The target is a glutaredoxin domain-containing protein: MKKVSIYSTPWCVYCKMAKKFFEANKINFEEHDVASDAKSRDEMIKKTGQMGVPVIDVGGKIVIGFDQLKLKELLGLK

The starting antibody Fv, numbered sequentially along each chain: VH: EVQLQQSGAELVRPGALVKLSCKASGFTFTSFVMHWVKQRPEQGLELIGWIYPSTGKTIYDPKFQDKASITADTSSNTAYLQLSSLTSEDTAVYYCARGNFGPNPYWGQGTTLTVSS VL: DIKMTQSPSSMSASLGESVTITCKASRDIFNNVSWYQQKPWKSPKTLIYYASNLADGVPSRFSGSGSGQDYSLTISSLESDDTATYYCLQLFSRYSTFGSGTKLELK

The predicted pose of the binder on its target:
């Protein structure tokens, strides 16, 4: 099972949608709140240089935004 | 209360170098991205680049990569914009702006740079 | 990089009217857009962040909406104080880009 992490903020609608997508597909994930957690914020910026969420890490492969097609491909979903 | 206090107006000659400052208070300086933005007279806003003070990560718009250098000093909560090889095209107001990772972005008051021979 | 196409470039409207300014991104930016108001010789003021969230101290007659590539700022019940230039900014990619601005004048 690939490790899934999502970098999110409390006001991010697409982050909520991504988490629901993972739950519906039985995908375990870790949530990293970049608004409140300095370590997670540092990590997201270091890995990606992105300022915006969601940022999703699937087994080391970065998906910028809630790109469902790319996520389905990486997670082996239909 | 969030404040971004920028350094005063600059009048400089072509070819010179200038360093503008943006002192932050009222928030944790290392928790936000700090943007630098250029606005030429009667023109729109252009991003120059940004710095994330916690790690020192910087990103520049390609148009400014050879013009600008962005730094931060976490001991003084101050971001800096250095502009080199100044020309009349660099005459503008320069803003710092706190962005990303917070619910309420803020702008500094701006610094007017005039490049005149 | 992500291009932000803002329209219109200028507009005139009457007190009490409702106006809408649009920005189209060159790709999906997942609501990572902010809207700013700038009055002559003043610094920009944040109105909306993350597409639809009102910044502190901003009147509720300002609202933001949109998704995907298409985003809008709506100003209802225009007041004379709303004379300004309005900008969108995408805050999604490695470096942000502004729309070209919309100059709003009241009749």
């Amino acid at each position: 099972m690939k490790k899934v992490s999502i970098y999110s903020t409390p006001w991010c609608v697409y982050c909520k949608m991504a988490k629901k997508f993972f739950e519906a597909n039985k995908i375990n994930f870790e949530e990293h709140d970049v608004a409140s957690d300095a370590k997670s914020r540092d990590e997201m910026i270091k890995k990606t240089g992105q300022m915006g969420v969601p940022v999703i890490d699937v087994g080391g492969k970065i998906v910028i935004g809630f790109d469902q097609l790319k996520l389905k491909e990486l997670l082996g979903l239909k | 209360e969030v404040q971004l206090q920028q350094s005063g107006a600059e009048l400089v000659r072509p070819g010179a170098l200038v360093k503008l400052s943006c002192k932050a208070s009222g928030f944790t300086f290392t928790s936000f991205v700090m943007h630098w933005v250029k606005q030429r007279p009667e023109q729109g806003l252009e991003l120059i680049g940004w710095i994330y003070p916690s790690t020192g990560k910087t990103i520049y718009d390609p148009k400014f990569q050879d013009k600008a250098s962005i730094t931060a000093d976490t001991s003084s909560n101050t971001a800096y914009l250095q502009l080199s090889s100044l020309t009349s095209e660099d005459t503008a107001v320069y803003y710092c702006a706190r962005g990303n990772f917070g619910p309420n972005p803020y702008w500094g008051q701006g610094t007017t740079l005039t490049v005149s021979s | 990089d992500i291009k932000m196409t803002q329209s219109p470039s200028s507009m005139s409207a009457s007190l009490g009217e409702s106006v809408t300014i649009t920005c189209k991104a060159s790709r999906d930016i997942f609501n990572n857009v902010s809207w700013y108001q700038q009055k002559p010789w003043k610094s920009p003021k944040t109105l909306i962040y993350y597409a639809s969230n009102l910044a502190d101290g901003v009147p509720s007659r300002f609202s933001g909406s949109g998704s995907g590539q298409d985003y809008s700022l709506t100003i209802s019940s225009l007041e004379s104080d709303d004379t300004a230039t309005y900008y969108c900014l995408q805050l999604f990619s490695r470096y942000s880009t502004f729309g070209s601005g919309t100059k709003l004048e009241l009749k």

All structures and binding outcomes here are computed predictions, not measurements.

## Candidate 1

Problem: Give a verdict on light Phe30Tyr: tighter, looser or the same binding?

Solution: Predicted tighter, so this becomes the parent, the design that later mutations build on. Either ring rests against target Tyr14, Gly65 and Phe66. The added hydroxyl shows no new hydrogen bond, and light Phe92 loses its backbone bond to target Gln50, so the contacts leave the gain unexplained.

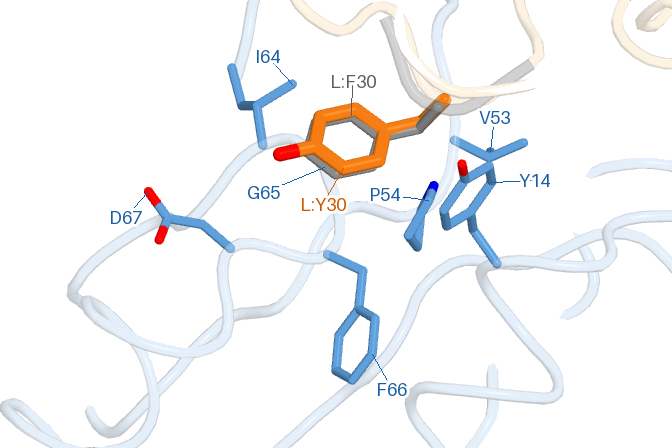
Light Phe30Tyr near target Tyr14, Gly65 and Phe66, with the old side chain gray, the new one orange and target residues blue. Each close-up shows one of several predicted models, with close polar atoms joined by dashes; the text counts only contacts that most of the models share.

## Candidate 2

Problem: Would light Tyr30Phe with light Asn31Ala hurt binding?

Solution: No, the prediction shows no real effect, and the parent stays. Light position 30 keeps its neighbors, and alanine touches target Tyr14 as asparagine does. Since Tyr30Phe undoes a gain, Asn31Ala may be compensating.

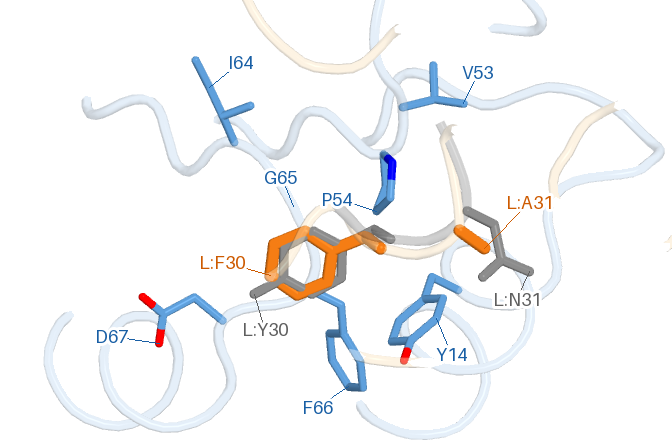
Light Tyr30Phe and Asn31Ala near target Tyr14, Gly65 and Phe66.

## Candidate 3

Problem: Hypothetically, would heavy Val33Leu with light Tyr49Phe make binding worse or better?

Solution: Better, as modelled, and both carry forward. The longer leucine keeps valine's contact with target Met51 and also reaches Ile45, plausibly filling out a hydrophobic patch. Light position 49, in the framework, meets target Trp11 with either ring. Light Tyr50 gains target Thr9, while heavy Trp50, Thr55 and Lys57 lose contacts. Neither mutation can take sole credit.

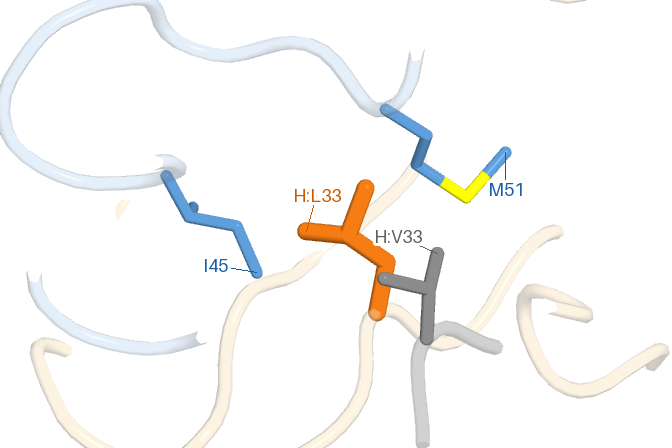
Heavy Val33Leu beside target Ile45 and Met51.

## Candidate 4

Problem: Judge heavy Pro103Asn with light Tyr30Gln and Ser93Asp: tighter, looser or the same?

Solution: Predicted far looser. Heavy position 103 still touches target Trp11, and light position 93 still only grazes target Gln50. Light Gln30 keeps tyrosine's neighbors and adds a hydrogen bond to the backbone of target Phe66, but light Asn32 and Tyr50 lose packing. Giving up a broad ring or a rigid proline may outweigh the new bond.

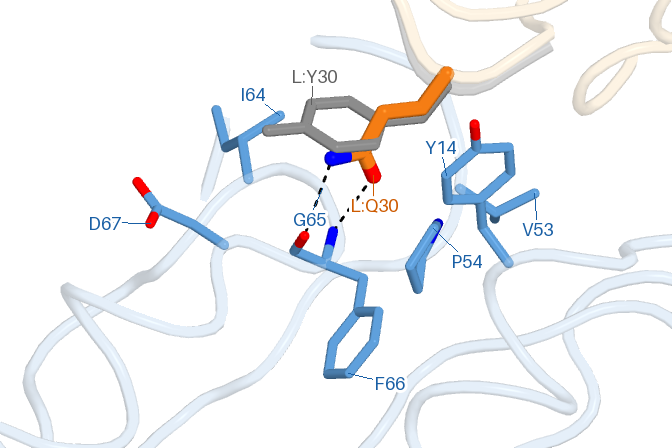
Light Tyr30Gln near target Tyr14, Gly65 and Phe66.

## Candidate 5

Problem: Would heavy Phe101Thr with light Asn31Asp hurt binding?

Solution: Yes, it is predicted to hurt badly. Heavy Phe101 nestles among target Val34, Ala35, Arg41, Met44, Ile45 and Met51, whereas threonine reaches only Met51. Light position 31 stays against target Tyr14. Vacating the largely hydrophobic pocket is the likelier cause, though it is not tested alone.

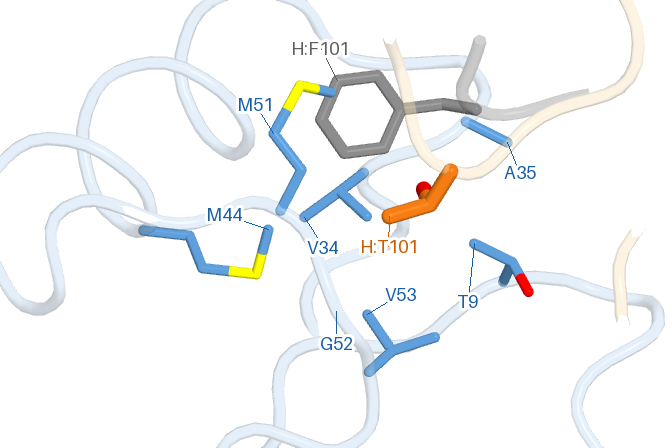
Heavy Phe101Thr among target Val34, Ala35, Met44 and Met51.

## Candidate 6

Problem: Would heavy His35Tyr with light Asn53Ile make binding worse or better?

Solution: Much worse, by prediction. Heavy position 35 keeps target Met51 and light position 53 keeps target Trp11. Elsewhere, heavy Thr55 gains target Asp42 and light Tyr50 loses target Thr9. These modest shifts do not explain so large a drop.

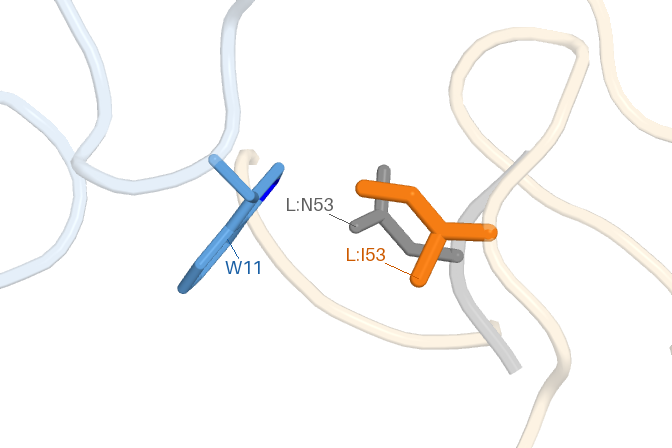
Light Asn53Ile beside target Trp11.

## Candidate 7

Problem: Give a verdict on heavy Thr55Gln with light Tyr30Gly and Phe92Ala: tighter, looser or the same?

Solution: Predicted far looser, with no reliable placement on the target. In the parent, heavy Thr55 merely brushes target Lys46, while the two light-chain rings cover target Tyr14 and the stretch from Ile64 to Phe66. Stripping both rings probably removes important packing.

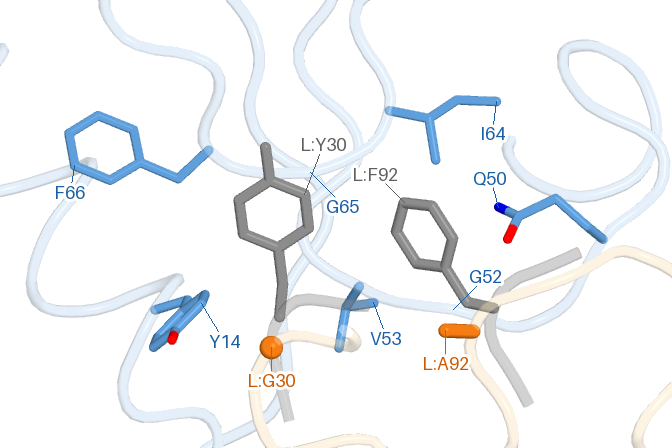
Light Tyr30Gly and Phe92Ala near target Tyr14, Ile64, Gly65 and Phe66.

## Candidate 8

Problem: Would light Asn31Asp with light Tyr50Ile hurt binding?

Solution: Yes, it is expected to hurt. Light Tyr50 spans target Thr9, Trp11 and Val53, but isoleucine retains only Trp11. Light Asp31 still meets target Tyr14, now with a negative charge. Lost packing or added charge could be responsible, despite heavy Tyr52 gaining a hydrogen bond to target Arg41.

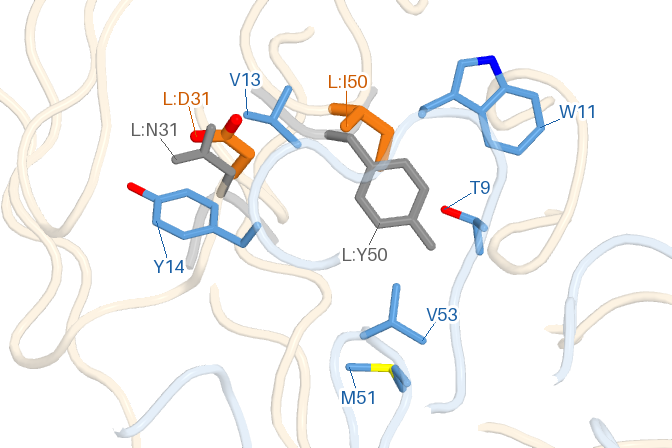
Light Tyr50Ile and Asn31Asp near target Thr9, Trp11, Tyr14 and Val53.

## Candidate 9

Problem: Hypothetically, would heavy Ser31Tyr make binding worse or better?

Solution: Worse, as computed. Serine hydrogen-bonds to target Arg41 through both backbone and side chain. Tyrosine keeps only the backbone bond and leans on target Ala38. A small polar residue seems to suit this spot better than a bulky ring.

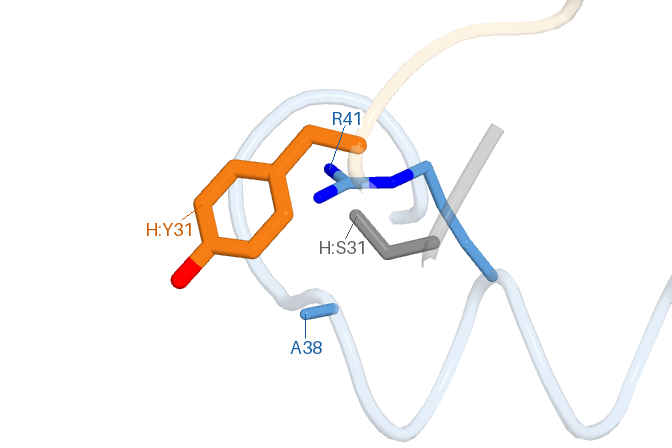
Heavy Ser31Tyr beside target Ala38 and Arg41.

## Candidate 10

Problem: Judge heavy Ser31Tyr with light Tyr50Ser: tighter, looser or the same?

Solution: Predicted about the same, so the parent stays. Heavy Tyr31 again gives up the side-chain bond, here lying against target Ala38 and Arg41. Light Ser50 loses target Thr9 and Val53 and scarcely reaches Trp11. Because heavy Ser31Tyr alone is unfavorable, light Ser50 appears to compensate, suggesting that the ring it replaces is dispensable.

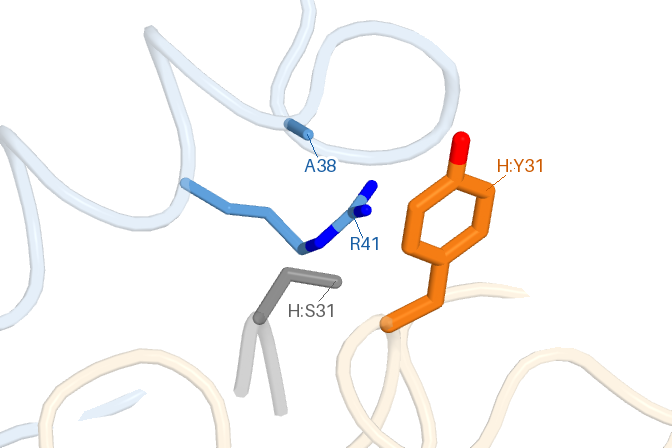
Heavy Ser31Tyr near target Ala38 and Arg41.

## Candidate 11

Problem: Would heavy Tyr52His with light Asn32Met hurt binding?

Solution: Yes, the predicted loss is large, and the bound arrangement is uncertain. In the parent, heavy Tyr52 hydrogen-bonds to target Asp42 and touches Ile45, while light Asn32 sits against target Gly52 and bonds to the Val53 backbone. Histidine is shorter than tyrosine and methionine's side chain cannot donate a hydrogen bond, so both links may be lost.

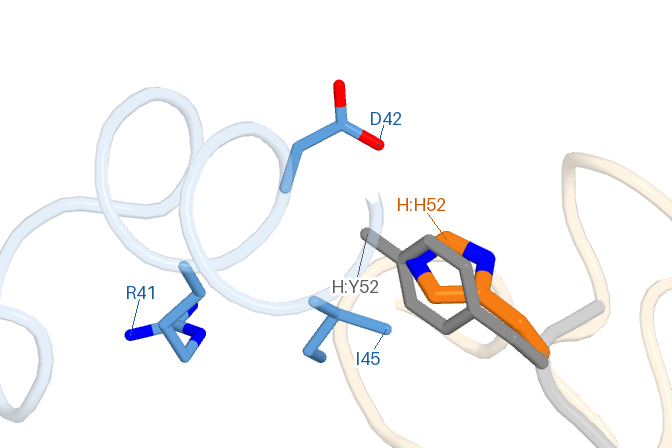
Heavy Tyr52His, laid onto the parent's pose, near target Arg41, Asp42 and Ile45.

## Candidate 12

Problem: Would heavy Tyr52Glu with light Tyr50Trp and Arg94Thr make binding worse or better?

Solution: Far worse in the prediction, which yields no trustworthy complex. Judging from the parent, glutamate could repel target Asp42, tryptophan could crowd target Thr9, Trp11 and Val53, and threonine could forfeit arginine's hydrogen bond to the backbone of target Thr48. Their effects cannot be separated.

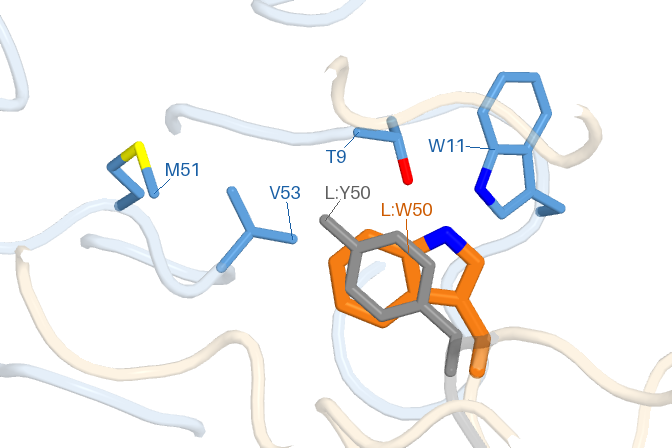
Light Tyr50Trp near target Thr9, Trp11 and Val53.

## Candidate 13

Problem: Give a verdict on heavy Ser31Tyr with light Tyr50Ser and Phe92Leu: tighter, looser or the same?

Solution: Predicted tighter, and all three carry forward. The first two make the same contacts as in candidate 10, so the comparison points to light Phe92Leu. Phenylalanine touches target Ile64 and Gly65, whereas leucine touches Gly52 and Ile64. Its smaller, branched side chain may fit better against the target's Gly52 loop.

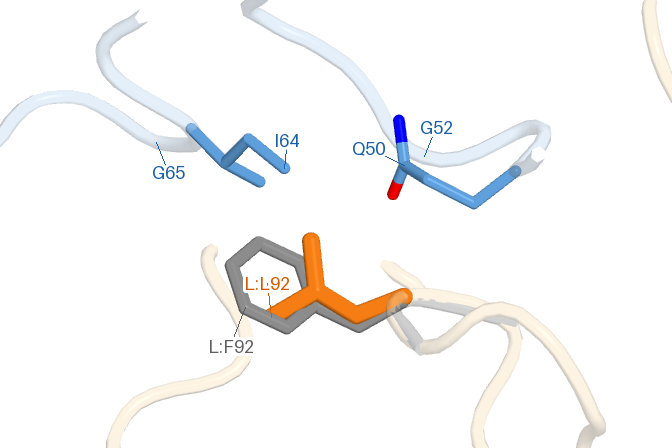
Light Phe92Leu among target Gly52, Ile64 and Gly65.

## Candidate 14

Problem: Would heavy Ser54Lys with heavy Pro103Arg hurt binding?

Solution: Yes, it is predicted to hurt greatly. Lysine replaces serine's hydrogen bond to target Asp42 with a salt bridge, arginine keeps proline's contact with target Trp11, and heavy Tyr31 loses packing against target Arg41. A salt bridge may not repay the cost of shedding water, and losing proline may loosen the loop, as it might in candidate 4.

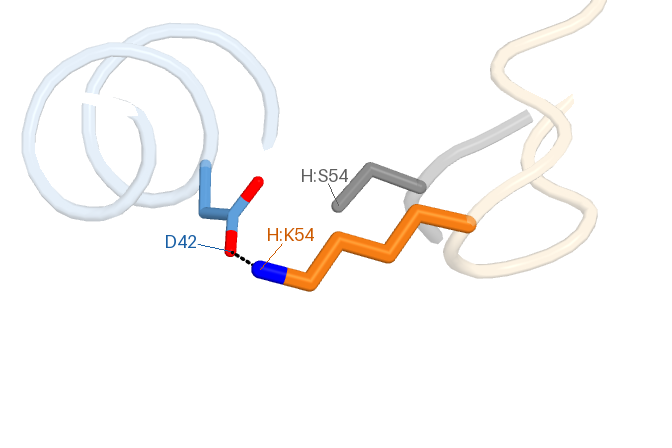
Heavy Ser54Lys beside target Asp42.

## Candidate 15

Problem: Hypothetically, would heavy Tyr31Ser with light Asn31Ala make binding worse or better?

Solution: Better, as modelled, and both are kept. Heavy Ser31 sheds the ring's packing against target Ala38 and Arg41, retaining just the backbone bond to Arg41. Light Ala31 still touches target Tyr14, and heavy Phe101 gains target Thr9. Candidates 2 and 9 suggest that each mutation could contribute.

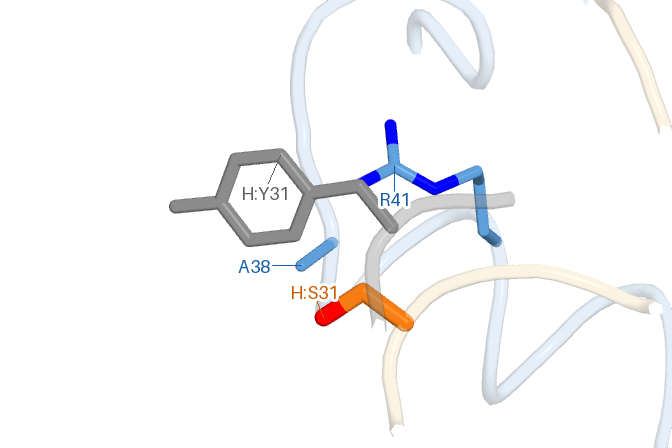
Heavy Tyr31Ser beside target Ala38 and Arg41.

## What the predictions favor

Candidate 15 is the overall best, predicted to bind far better than the start: VH: EVQLQQSGAELVRPGALVKLSCKASGFTFTSFLMHWVKQRPEQGLELIGWIYPSTGKTIYDPKFQDKASITADTSSNTAYLQLSSLTSEDTAVYYCARGNFGPNPYWGQGTTLTVSS VL: DIKMTQSPSSMSASLGESVTITCKASRDIYANVSWYQQKPWKSPKTLIFSASNLADGVPSRFSGSGSGQDYSLTISSLESDDTATYYCLQLLSRYSTFGSGTKLELK

It carries heavy Val33Leu and light Phe30Tyr, Asn31Ala, Tyr49Phe, Tyr50Ser and Phe92Leu, and its interface is modelled with confidence.

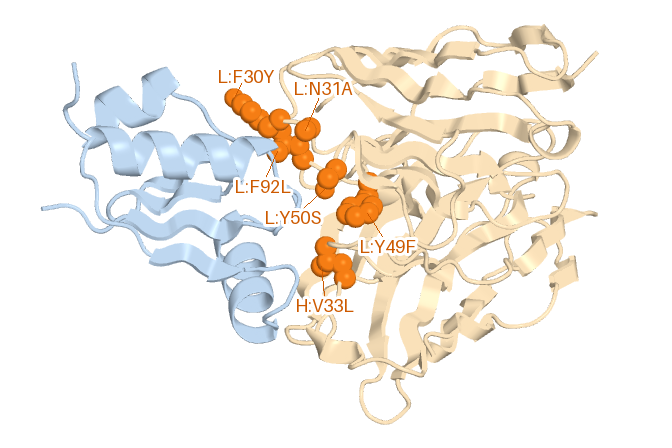
The final complex, with the target pale blue, the binder pale orange and side chains that differ from the start as orange spheres.

The predictions favor hydrophobic packing around target Met44, Ile45 and Met51, supplied by heavy Phe101 and Leu33. They prefer tyrosine at light position 30, against target Tyr14 and Phe66, and leucine at light position 92, against target Gly52 and Ile64. Heavy Pro103 and light Phe49 and Asn53 flank target Trp11.

Neutral hydrogen-bonding groups complete the interface: heavy Tyr52 and Ser54 for target Asp42, and light Asn32 and the light Leu91 backbone for the target backbone at Val53 and Gly52. Small side chains suit heavy position 31 and light positions 31 and 50.

Although the evidence comes from combined mutations, the predictions argue against removing the rings at heavy 101 or light 30, replacing heavy Tyr52 or Pro103, pairing heavy His35Tyr with light Asn53Ile, or adding charge merely because an opposite charge lies nearby.